Designing a nanobody against a spotted fever group tetratricopeptide repeat protein

The target is a tetratricopeptide repeat protein, or possibly one domain of it, from spotted fever group bacteria. The nanobody's site lies on its helices, where charged and hydrophobic side chains mingle.

Target sequence: MFNKQPESVANDFEKELAECDKTIKQNPSDADSYIGYGFRLRILGLRFPEKYELALEAYNKAIEFNPNDAKAYFYKGLALDALQEYEEAI

Starting nanobody: QVQLAESGGGLVQPGGSLRLSCSASGGFGLFSSTGWYRQAPGKQRELVASITGEIEPTTNYADSVKGRFTISRDNVEKRVYLEMNNLKPEDTAVYYCNAERLADDYWGQGTQVTVSS

Residues are numbered sequentially along each chain, without antibody numbering. All structures and effects here come from a prediction model, and real binding may differ.

Initially, the binder's CDR1 loop lies by target Glu50 and Lys51, CDR2 by Ala10 and Glu14, and CDR3 reaches from Ile24 to Lys61. Each mutant is made from the working design, the best so far, and compared with it.

Is the L30N mutant predicted to bind more tightly than the starting nanobody? Yes, more tightly. In CDR1, Leu30 only rests against target Glu50, whereas Asn30 hydrogen bonds to the Glu50 backbone and to Lys51, and touches Leu54. A small amide seems well suited to this polar spot. L30N enters the working design.

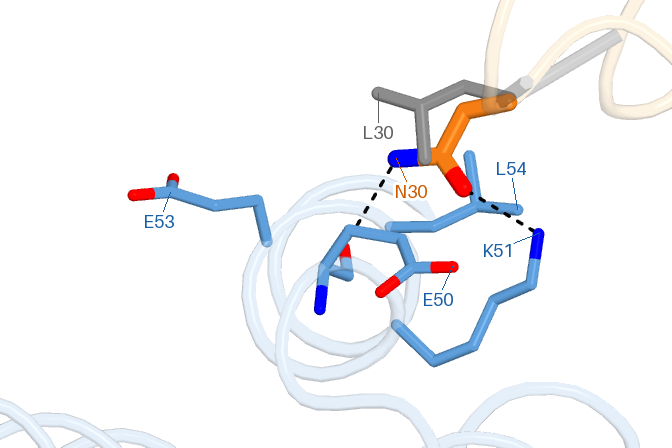
L30N near target Glu50, Lys51 and Leu54, with the old side chain gray, the new one orange and target residues blue. Throughout, dashed lines are the polar contacts of just the one model drawn; the text goes by what most predictions agree on, which may be fewer bonds.

Does N30Y give better predicted affinity? No, far poorer affinity. Tyr30 loses the asparagine's hydrogen bonds and only grazes the target, including Lys51 and Leu54. The ring probably cannot place a polar group where the amide sits, so Asn30 stays.

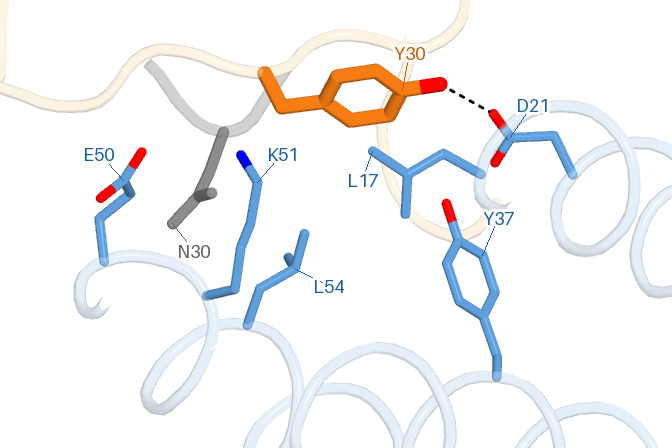
N30Y with target Tyr37, Glu50, Lys51 and Leu54.

Might G29E/L102I be expected to bind more poorly? Yes, far more poorly, and the model finds no reliable placement. Binder Gly29 hardly meets the target, but Leu102 in CDR3 nestles among target Ile24, Tyr37, Leu54, Glu57, Ala58 and Lys61. Isoleucine's branch near the backbone may fit badly there, though the new glutamate could also be responsible.

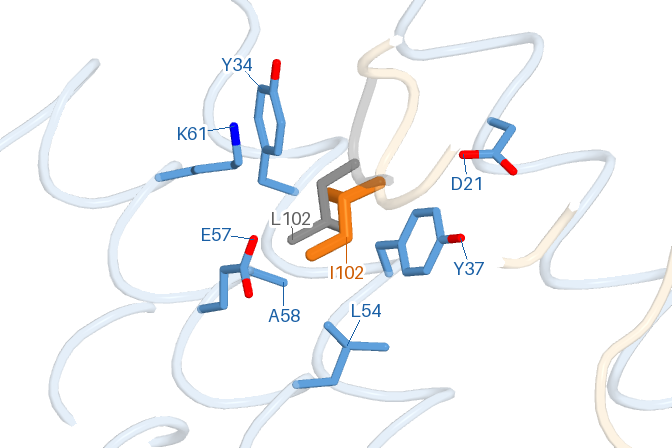
L102I with target Tyr37, Leu54, Ala58 and Lys61.

What is the predicted consequence of N30D/A103R? Greatly reduced binding, again without a dependable pose. Aspartate lacks the side-chain hydrogen bond donor that Asn30 can offer the target's Glu50 backbone, and a long, charged arginine replaces the alanine against target Ile24. Either could be costly.

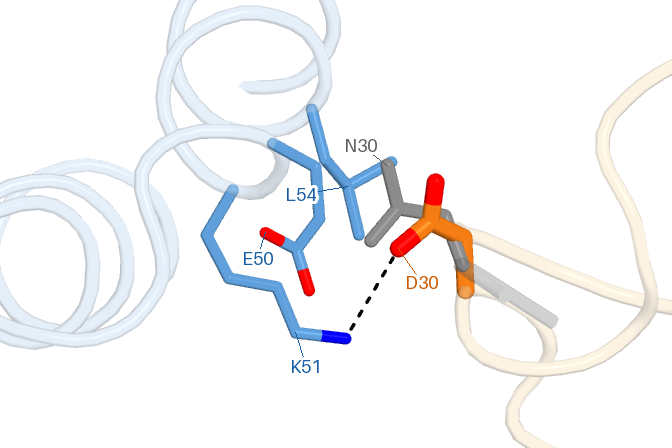
N30D with target Glu50, Lys51 and Leu54.

Is G53K/I55Q expected to bind more tightly than the working design? No, less tightly. In CDR2, Ile55 lies against target Ala10 and Phe13 and forms a backbone hydrogen bond with Glu14. Gln55 only brushes the surface, as does Lys53, and binder Asn30 and Glu54 each lose a hydrogen bond. Giving up a hydrophobic side chain may loosen the loop.

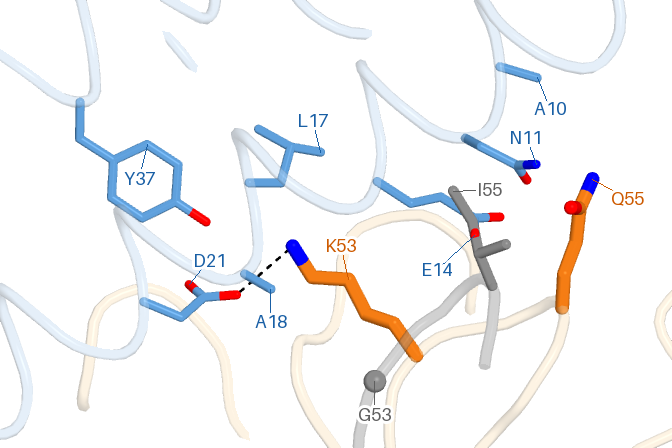
I55Q and G53K with target Ala10, Glu14, Leu17 and Asp21, the old binder laid onto the new pose.

Is better affinity predicted for R101K/A103T? No, much poorer affinity. Lys101 keeps the arginine's salt bridge to target Glu57, and Thr103 still touches Ile24. Binder Ile55 slips off target Phe13, but the contacts do not explain so large a drop.

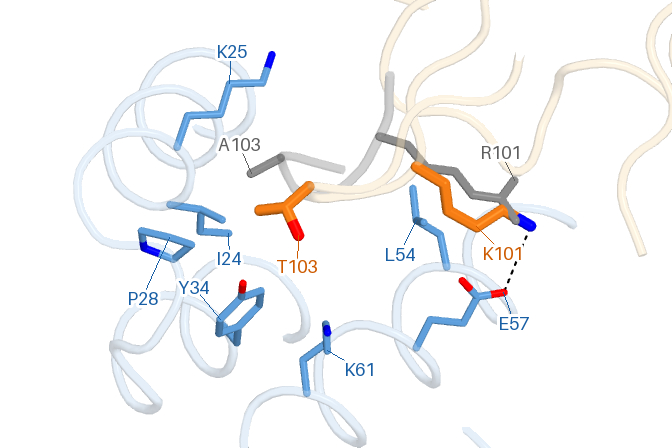
A103T and R101K with target Ile24, Leu54 and Glu57.

Would we expect G53Y/A103Y to bind more poorly? Yes, much poorer binding is expected, with no convincing pose. Large rings replace tiny binder residues beside target Glu14 and Ile24. Crowding is plausible, but its source is unclear.

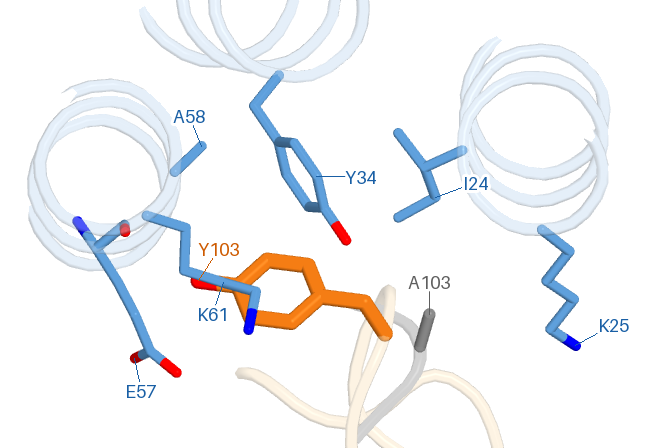
A103Y with target Ile24, Lys25 and Tyr34, the mutant laid onto the earlier design's pose.

How is G29S/E56T predicted to affect binding? It enhances it. Binder Glu56 only skims target Asn11 and Glu14, while Thr56 touches Ala10, hydrogen bonds to Asn11 and adds a backbone hydrogen bond with Glu14. A short, neutral side chain probably suits this acidic neighborhood. Ser29 makes no lasting contact, though its share cannot be separated. Both mutations are carried forward.

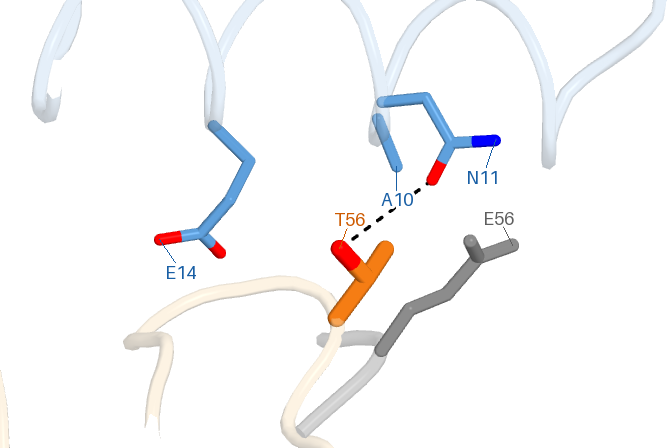
E56T with target Ala10, Asn11 and Glu14.

Does N30M bind more tightly in the model? No, far less tightly. Met30 keeps contact with target Leu54 but loses the hydrogen bonds to Glu50 and Lys51, and CDR2 loses some packing. Hydrophobic contact apparently cannot replace the amide.

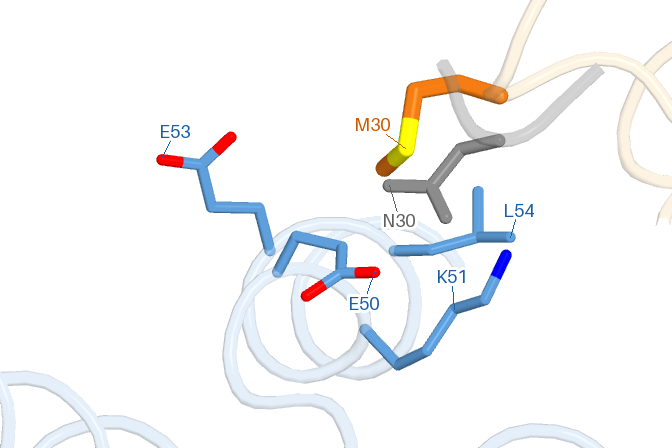
N30M with target Glu50, Lys51 and Leu54.

Does E54R/L102F improve predicted affinity? No, affinity is poorer. At binder position 54, arginine trades the glutamate's salt bridge with target Lys51 for one with Asp21, and hydrogen bonds to Tyr37. Phe102 reaches target Tyr34 and Leu41 but leaves Lys61. These contacts look reasonable and do not account for the decline.

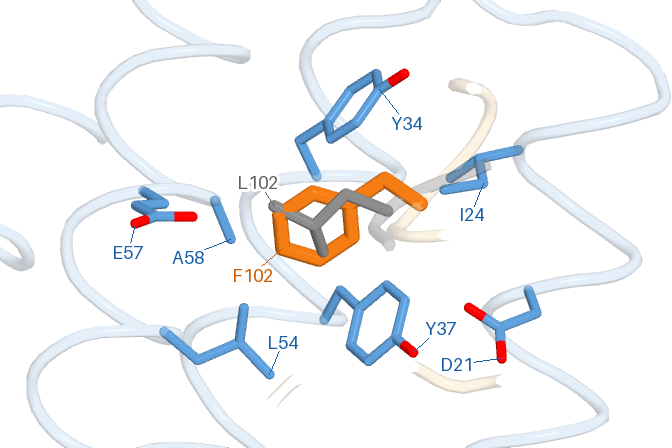
L102F with target Tyr34, Tyr37, Leu54 and Ala58.

Might G53R/A103L be expected to bind more poorly? No, binding should be similar. Arg53 leans on target Glu14, and Leu103 extends from Ile24 to Lys25 and Pro28. However, binder Glu100 loses its salt bridge to Lys25, and Thr56 leaves target Ala10. Gains and losses may cancel, and the working design is unchanged.

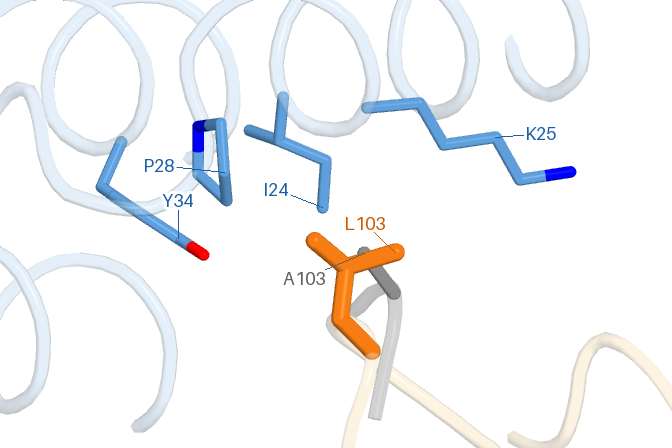
A103L with target Ile24, Lys25 and Pro28.

What does the model make of N30I/E54G? Predicted binding is sharply reduced, and the pose is uncertain. Isoleucine cannot make Asn30's side-chain hydrogen bonds, while glycine removes the binder side chain that touches target Leu17 and pairs with Lys51. Losing both partners of Lys51 may be too much.

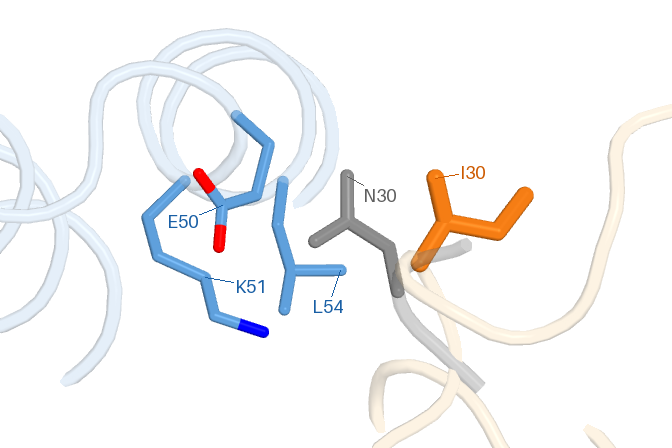
N30I with target Glu50, Lys51 and Leu54.

Is N30W/I55T predicted to bind more tightly? No, far less tightly. Trp30 merely rests on target Lys51. Thr55 hydrogen bonds to target Asn11 and Glu14 but abandons isoleucine's packing on Ala10, Phe13, Leu17 and Phe48, and binder Glu54 loses its salt bridge. The new polar contacts seem insufficient compensation.

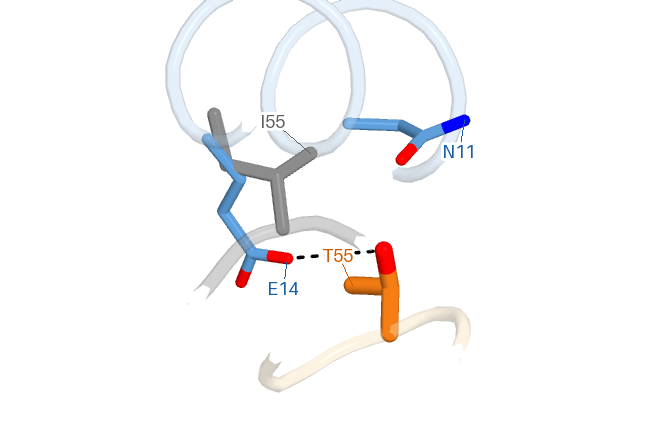
I55T with target Asn11 and Glu14, the old binder laid onto the new pose.

Should E100D/L102V give better affinity? No, far poorer affinity is predicted, without a trustworthy pose. Both CDR3 side chains shorten, so Asp100 may fall short of target Lys25, and Val102 may underfill the space by Tyr37, Leu54 and Ala58.

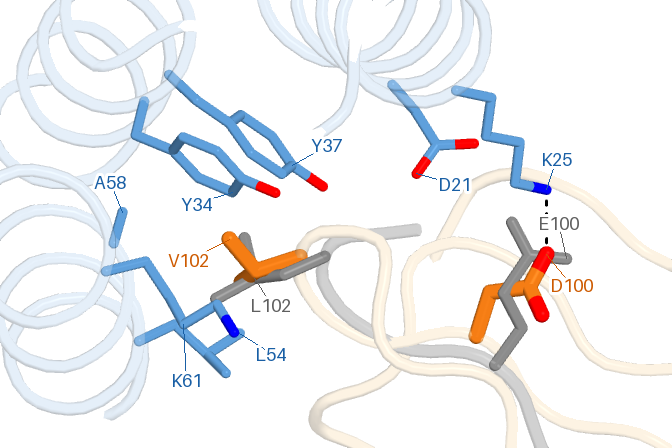
L102V and E100D with target Lys25, Tyr37, Leu54 and Ala58.

Is poorer binding expected from I55V/L102V? Yes, far poorer, and the model cannot settle on a placement. Each valine is a carbon smaller than the residue it replaces, which could weaken packing near target Phe13 and Tyr37 at once.

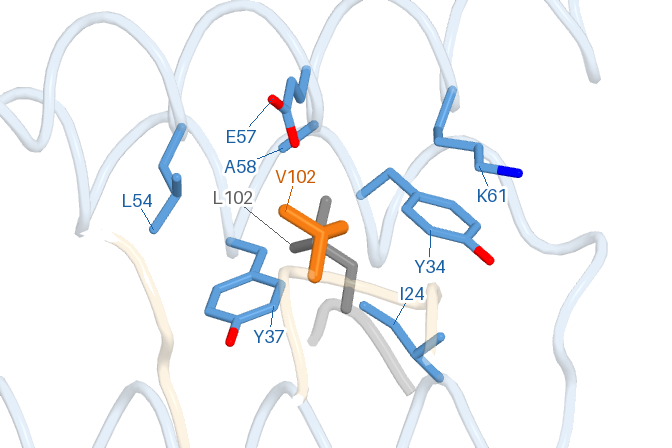
L102V with target Tyr37, Leu54 and Ala58.

What is the predicted effect of E54Y/D105S? Enhanced binding. Binder Tyr54 gives up the salt bridge to target Lys51 but keeps the backbone hydrogen bond with Glu14. Its ring lies among target Leu17, Tyr37, Leu41, Leu44, Lys51 and Leu54, and it hydrogen bonds to Tyr37. Filling this largely hydrophobic patch is a likely explanation, although D105S, with no steady target contact before or after, may contribute. Both join the working design.

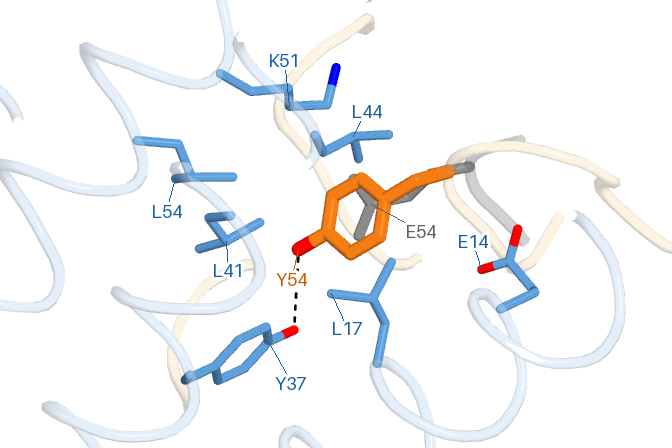
E54Y with target Leu17, Tyr37, Leu41, Leu44 and Leu54.

Does S29R/N30D bind more tightly in the prediction? No, less tightly. Ser29, which by now has a backbone hydrogen bond to target Lys51, gives way to an arginine that scarcely reaches the target. Asp30 forms a salt bridge with Lys51 but loses the hydrogen bond to the Glu50 backbone, apparently a poor exchange.

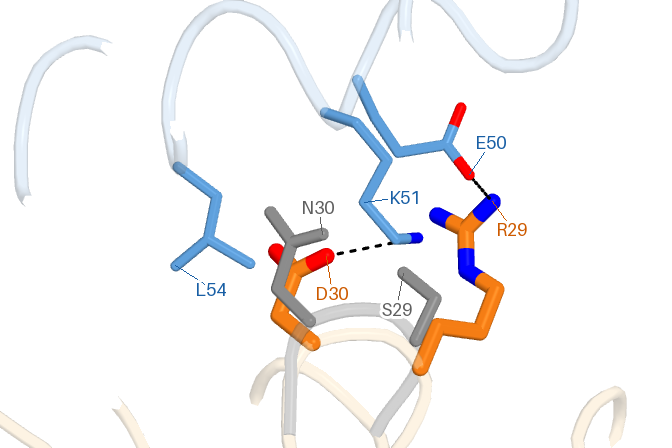
N30D and S29R with target Glu50, Lys51 and Leu54.

The best design overall is therefore G29S/L30N/E54Y/E56T/D105S. It is predicted to bind far better than the starting nanobody, with a confidently modelled interface.

Final nanobody: QVQLAESGGGLVQPGGSLRLSCSASGGFSNFSSTGWYRQAPGKQRELVASITGYITPTTNYADSVKGRFTISRDNVEKRVYLEMNNLKPEDTAVYYCNAERLADSYWGQGTQVTVSS

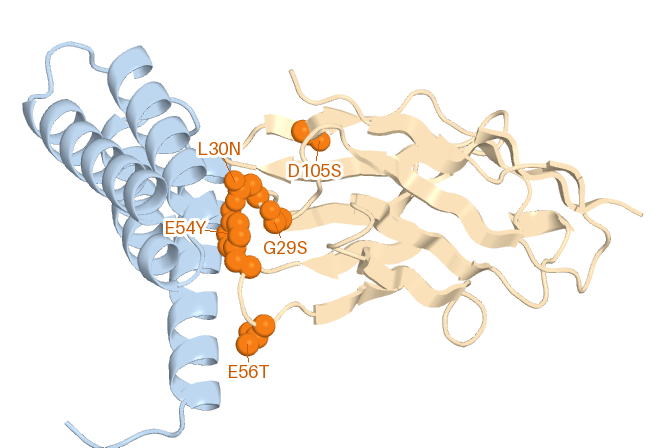
The final complex, with the target pale blue, the binder pale orange and side chains that differ from the start as orange spheres.

So what does this target want? In CDR1, the predictions favor asparagine at binder position 30, hydrogen bonding to the target's Glu50 backbone and Lys51. Leucine, methionine and tyrosine each do worse there.

In CDR2, they favor tyrosine at 54 on the patch around target Leu17, Tyr37 and Leu41, isoleucine at 55 against Phe13, and threonine at 56 beside Asn11, with all three making backbone hydrogen bonds to Glu14. In CDR3, they favor leucine at 102 against target Tyr37, Leu54 and Ala58. Around it, binder Glu100, Arg101 and Asp104 pair with target Lys25, Glu57 and Lys61, respectively.

The predictions argue against replacing binder Asn30, making position 55 smaller or polar, or reshaping Leu102, although the evidence at 55 and 102 comes only from paired mutations. They also caution that a new contact or salt bridge need not improve predicted affinity.